A glutamate in the middle of an acidic stretch of helix stood out at this site, because the starting nanobody reached it with a pair of arginines. The target was an HPt domain-containing protein from Paracoccaceae, and the site was a helical face with hydrophobic side chains lying between charged ones. Every structure and every verdict on binding here was predicted by computer, with nothing measured.

Target sequence: MIRQPFNDISPDEADADLSQALGLAQAMFVELIVERIMAFEAYRKLASLSDQPQLEMAKIADIAHKISGVGATLGFGKAGALAAELDRAISDNPARLANPDYLKQVVDPRLEALLDELESLLDA

Starting nanobody: QVQLQESGGGLVQPGGSLRLSCAASGDVDSIVGMGWYRQSPGKQRELVATITARGRTFHVYSVKGRFTISRENAKNAWYLQMNSLKPEDTGVYYCHARSVSGSESWGQGTQVTVSS

Backbone model:
């Protein structure tokens, strides 16, 4: 993984190093976002094929929990808030996960909203 | 199981273009994500471009505007159009797929060499 940029340097070196550091940080950030999106998509597809989607939903909640835990710190306040809503919809309602209407009407719209936000961050 | 085969690499002068192709076979319906990675000499493999299951494309900053990932679902194939190639683009390019199980499949790699 690419590491964080260094401390103070001369003005000309700072411009070049800052541009390179921003490019490297963006690459790391993008890989994390892409990995999260793909994991969400994989677990949602597995849940749709499963008689017991609770396991796949727990994985989705775990991913969402991790995003919510670091979202505000890393400048992703909206993604963090959406991830917290998704996490709570799953984690606070384990008995409802067996109900397909709950998954369709409550969980899926929250997952879609988070995916929309994560994908928009890739464009930034 | 998903098998991936790359093609289209080669030697090209700076400013030139190449088009890489990746053909998938096997359990192709399980694929939820696809992309291209590269490995330059002495460095770790890094993401170049990806397509999500919802069809969103992404390209890393260093290739944005020069490379374009695309897919052709009818052929279970995806492509990397590489324009305005630079010497720093030199490396082995791997196609990549992620399945619903979370497993990842990789091609054997195709060499791209950009030499002035």
């Amino acid at each position: 993984m690419i590491r964080q940029p260094f401390n103070d340097i001369s003005p000309d070196e700072a411009d070049a190093d800052l541009s390179q550091a921003l490019g490297l940080a963006q690459a790391m950030f993008v890989e994390l976002i892409v990995e999260r999106i793909m994991a969400f998509e994989a677990y949602r597809k597995l849940a749709s094929l499963s008689d017991q989607p609770q396991l796949e939903m727990a994985k989705i909640a775990d991913i969402a929990h991790k995003i919510s835990g670091v979202g505000a710190t890393l400048g992703f306040g909206k993604a963090g808030a959406l991830a917290a809503e998704l996490d709570r919809a799953i984690s606070d309602n384990p008995a409802r996960l067996a109900n397909p209407d709950y998954l369709k009407q409550v969980v899926d719209p929250r997952l879609e909203a988070l995916l929309d936000e994560l994908e928009s961050l890739l464009d930034a | 199981q998903v098998q991936l085969q790359e093609s289209g690499g080669g030697l090209v002068q700076p400013g030139g273009s190449l088009r890489l192709s990746c053909a998938a076979s096997g359990d192709v319906d399980s694929i939820v994500g696809m992309g291209w990675y590269r490995q330059s000499p002495g460095k770790q493999r890094e993401l170049v471009a990806t397509i999500t299951a919802r069809g969103r494309t992404f390209h890393v900053y260093s290739v944005k505007g020069r490379f374009t990932i695309s897919r052709e679902n009818a052929k279970n194939a995806w492509y990397l159009q590489m324009n305005s190639l630079k010497p720093e683009d030199t490396g082995v390019y791997y196609c990549h797929a992620r399945s619903v199980s979370g497993s990842e499949s990789w091609g054997q790699g195709t060499q791209v060499t950009v030499s002035s």

Numbering runs sequentially along each chain, without an antibody scheme. The glutamate was target E119, which met R54 and R56 of the binder's CDR2. The rest of CDR2 lay against target V30, V34, I37, E41 and L122, while CDR1 and CDR3 covered target M38, A42, K45 and L46. Each step changed one binder residue in the running best.

The first step, E104R in CDR3, scored about level with the starting design and was not kept. Neither the glutamate nor the arginine had a lasting contact with the target, which probably explains why reversing the charge mattered so little.

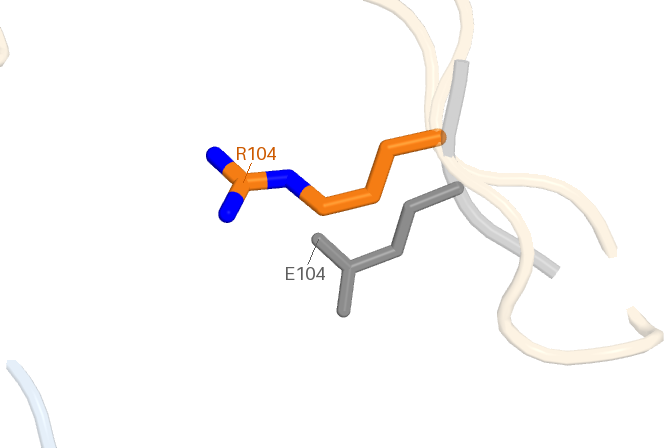
E104R, with no target residue near enough to draw; in the close-ups the old side chain is gray, the new one orange and target residues blue. The close-ups each come from a single predicted structure, whose polar contacts are dashed; the description keeps to bonds found in a majority of the models.

S101G, also in CDR3, scored above the starting design and became the running best. The serine had only grazed target L46, whereas the glycine formed a backbone-to-backbone hydrogen bond with target A42. Binder R98 also came to rest on A42, and binder L47 on target V34. With no side chain and more backbone freedom, glycine may have let the loop settle closer to the helix.

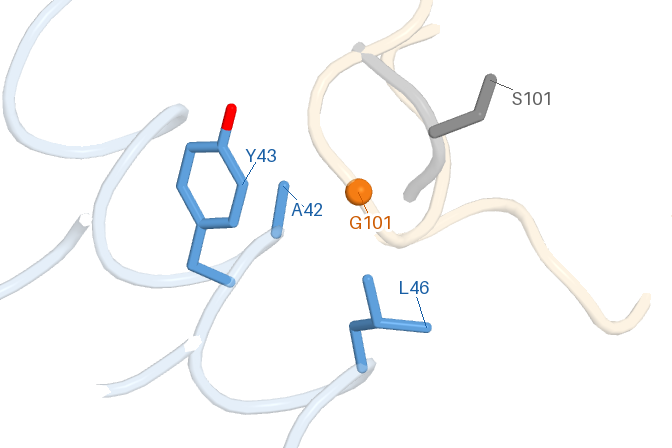
S101G beside target A42, Y43 and L46.

G101L came next and scored below the running best. Leucine did lean on target L46, but the hydrogen bond to A42 disappeared, along with the new contacts of binder R98 and L47. A hydrophobic contact was apparently a poor trade for the close backbone approach, and the glycine stayed.

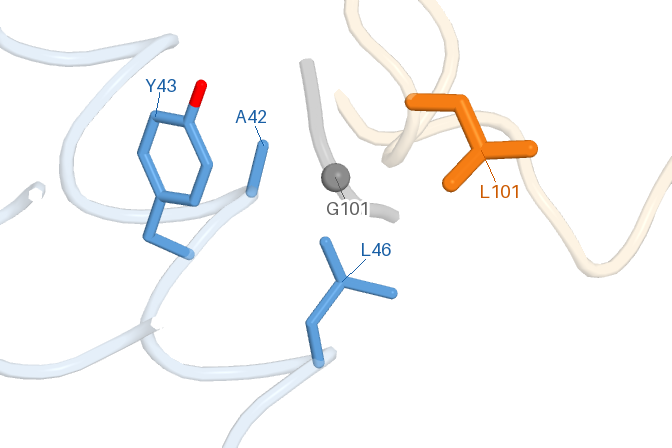
G101L with target A42, Y43 and L46.

With M34I in CDR1, the design scored below the running best. Both residues only brushed target M38, so their own contacts did not explain the drop. Binder G101 lost its hydrogen bond to A42, however, hinting that the branched side chain disturbed the neighboring loop indirectly.

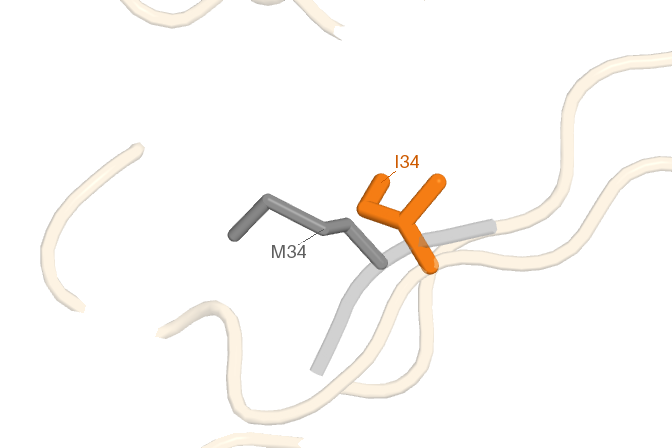
M34I, with no target residue close enough to be shown.

A53N in CDR2 scored far below the running best. Alanine had sat against target E41 and made a backbone hydrogen bond to it, while asparagine gave up both and merely skimmed target K45. Nearby, binder T52 came off target I37, and binder R54 lost its contact with target L115 and its salt bridge to D116. The larger side chain probably displaced the loop, and added CDR1 contacts did not make up for it.

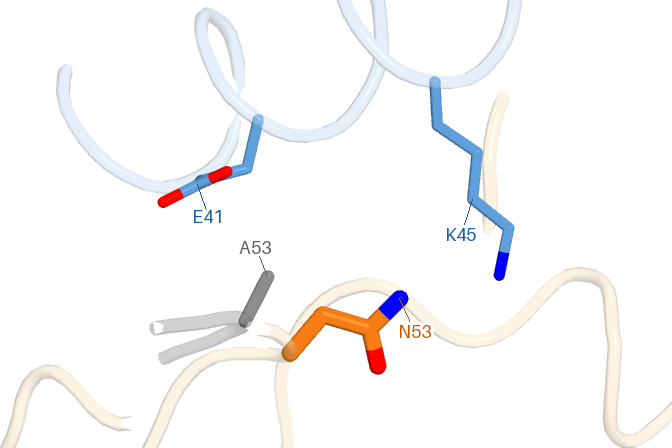
A53N near target E41 and K45.

The step to R56L, further along CDR2, also scored far below the running best. Arginine had lain along target E119 and formed salt bridges with E119 and D123. Leucine still touched E119 and reached target L122, but could not pair with either acid. This position seemed to need the positive charge more than extra hydrophobic surface.

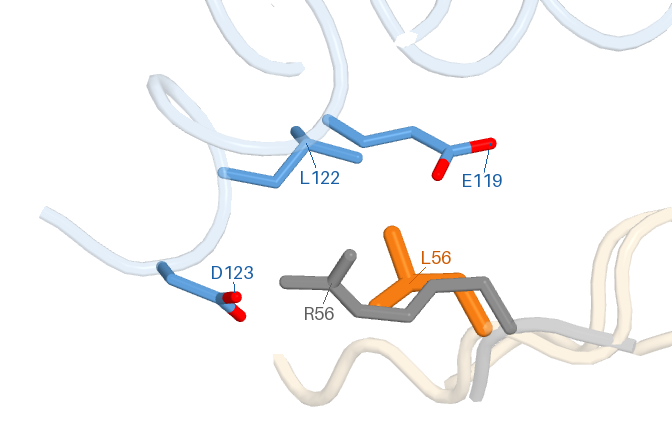
R56L with target E119, L122 and D123.

For T52R, again in CDR2, the design scored far below the running best. Threonine had rested on target I37, but with arginine the complex could not be modelled reliably, leaving no new contacts to interpret. A long, charged side chain may simply not have fitted over this hydrophobic spot, despite the acids nearby.

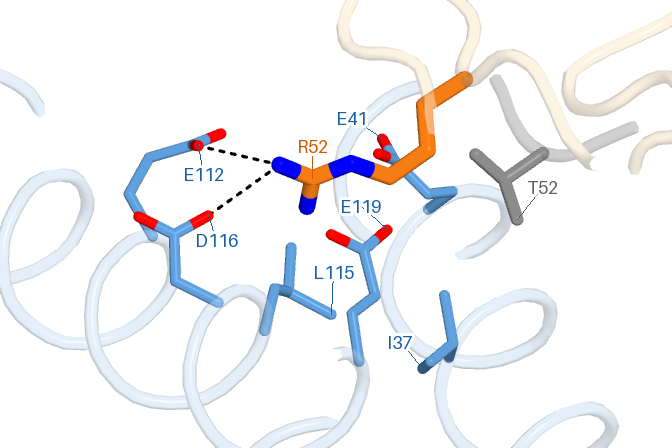
T52R among target I37, E41, E112, L115, D116 and E119.

V32E in CDR1 scored far below the running best. Valine had covered target A42 and K45, whereas glutamate only lay against K45, without forming a salt bridge. Binder R98 and G101 lost their hold on A42 too. A carboxylate was plausibly unwelcome over that small nonpolar patch, especially with target E41 next door.

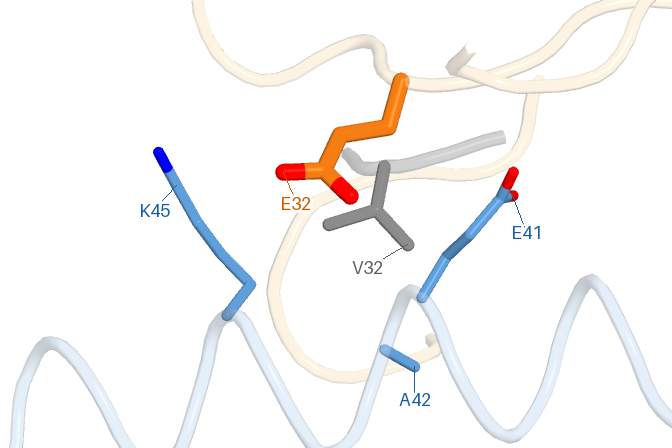
V32E alongside target E41, A42 and K45.

F58I in CDR2 scored above the running best and was carried forward with S101G. Phenylalanine had contacted target V30 and L122. Isoleucine kept L122 and moved onto V34, while binder V60 took over V30. The smaller, branched side chain seems to have fitted this aliphatic patch better, leaving room for a neighbor to share it.

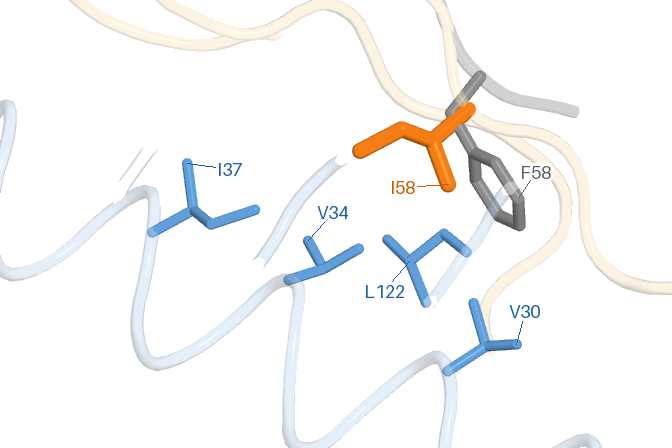
F58I with target V30, V34, I37 and L122.

D29S in CDR1 scored roughly even with the running best, so the aspartate remained. Neither residue held a consistent target contact in this comparison, and removing the charge made no evident difference.

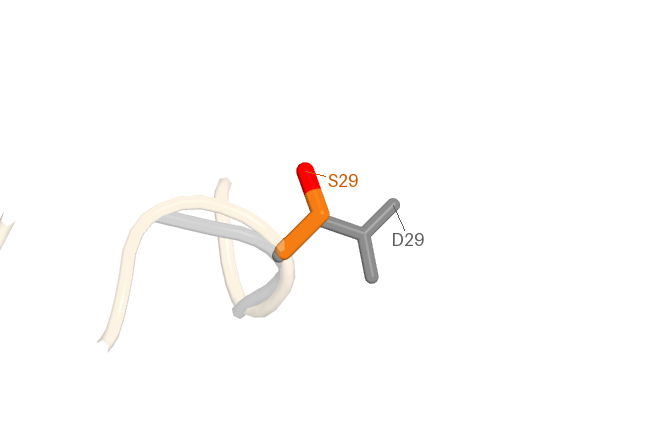
D29S, with no target residue within drawing distance.

G101S, which restored the original CDR3 residue, scored below the running best. The backbone hydrogen bond to target A42 vanished, and serine made no stable contact in its place. This supported the earlier result with I58 now present: even a small side chain appeared to hinder the loop's approach.

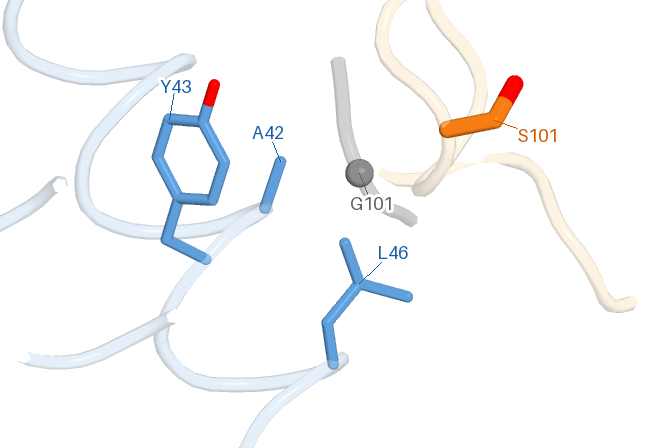
G101S next to target A42, Y43 and L46.

At the adjacent position, G102A scored above the running best and joined the two retained changes. Glycine had lightly touched target A42, and alanine touched Y43 just as lightly, so direct contact hardly accounted for the gain. Elsewhere, binder V32 picked up target E41, T50 picked up M38, and D29 made a backbone hydrogen bond to K45. Alanine may have steadied the loop, though that is only an inference.

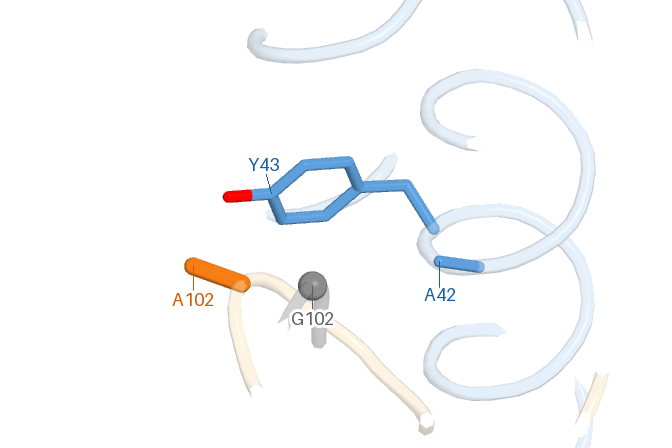
G102A beside target A42 and Y43.

R54K in CDR2 scored far below the running best. Arginine had formed salt bridges with target E112, D116 and E119 while lying across L115, and lysine retained only the bridge to E112. Since the charge was unchanged, the likely difference was arginine's longer reach and broad guanidinium group, which can engage several carboxylates at once.

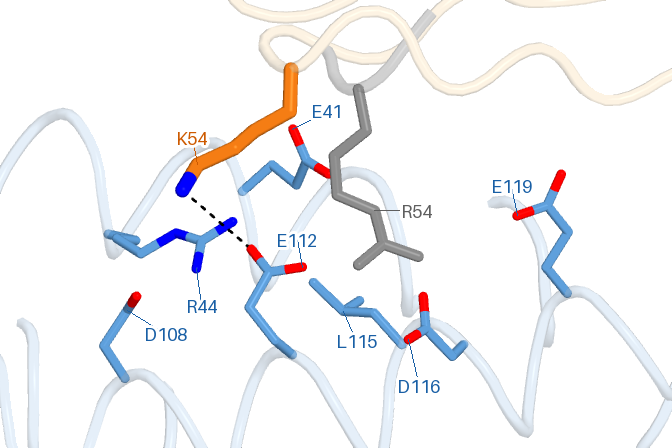
R54K among target E41, R44, D108, E112, L115, D116 and E119.

R54E likewise scored far below the running best. In place of arginine's network, glutamate found a salt bridge to target R44 and a backbone hydrogen bond to E41, but its negative charge sat close to target E41 and E112. The nanobody shifted, with binder R56 now pairing with those acids, and contacts from binder D29, V32 and L47 were lost. Repulsion probably compounded the loss of the arginine.

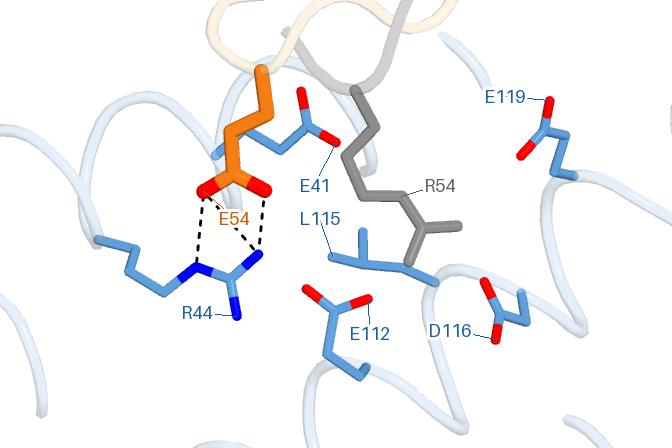
R54E with target E41, R44, E112, L115, D116 and E119.

G101L, now in a design carrying I58 and A102, scored far below the running best. Leucine again exchanged the hydrogen bond with target A42 for contact with L46, and this time binder V100 lost its own contact with L46. A new hydrogen bond from binder K64 to the backbone of target L122 did not compensate. The leucine may have been competing for surface that V100 already covered.

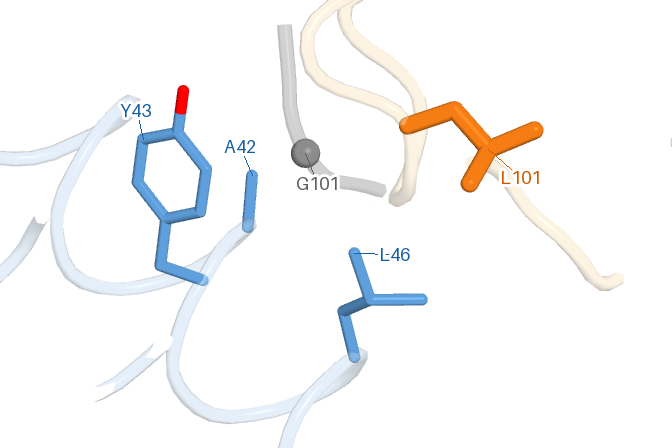
G101L against target A42, Y43 and L46.

D29E in CDR1 scored about the same as the running best and was not adopted. Both residues hydrogen-bonded to target K45 through the backbone, so side-chain length presumably mattered little. That bond had come and gone in designs scoring both above and below the running best, making it a poor guide to outcome.

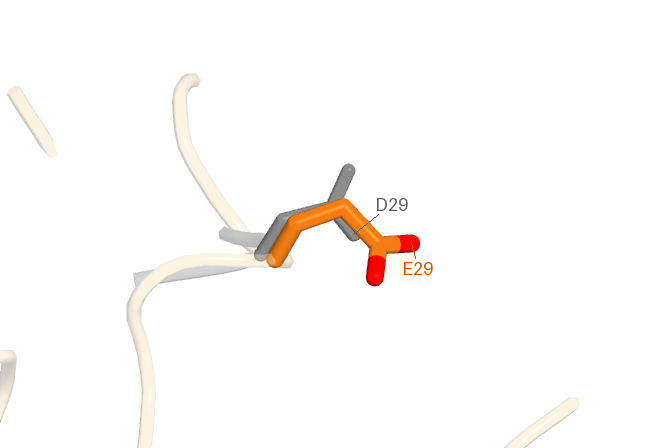
D29E, with no target residue near enough to appear.

The best design overall was S101G+F58I+G102A, which scored far above the start and had a confidently predicted interface.

Final nanobody: QVQLQESGGGLVQPGGSLRLSCAASGDVDSIVGMGWYRQSPGKQRELVATITARGRTIHVYSVKGRFTISRENAKNAWYLQMNSLKPEDTGVYYCHARSVGASESWGQGTQVTVSS

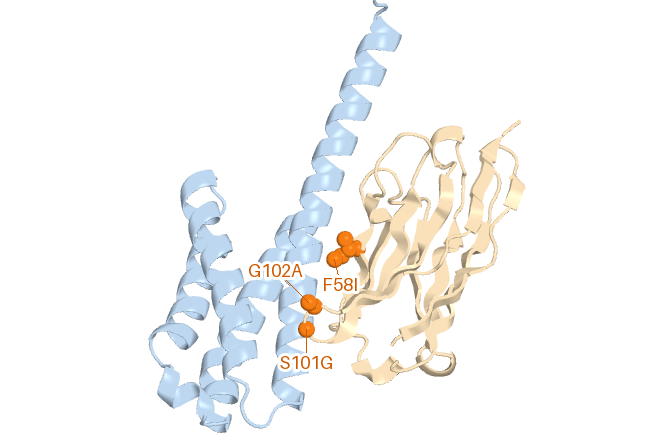
The final complex, with the target pale blue, the binder pale orange and the side chains that differ from the start as orange spheres.

For this target, the predictions favored arginine at binder positions 54 and 56, facing the acidic run of target E112, D116, E119 and D123. They also favored compact side chains on the neighboring surface: binder T52 on target I37, A53 against E41, V32 over A42 and K45, and I58 on V34 and L122. Binder L47, T50, R98 and V100 added modelled packing on target V34, M38, A42 and L46, though none was varied. In CDR3, the preferred arrangement was glycine at 101, with its backbone bonded to target A42, followed by alanine at 102. Binder positions 29 and 104 tolerated the changes tried.

The changes to avoid, by these predictions, were lysine or glutamate at binder position 54, leucine in place of the charge at 56, larger residues at 52 or 53, an acid at 32, isoleucine at 34, and a side chain at 101, whether as small as serine or as hydrophobic as leucine.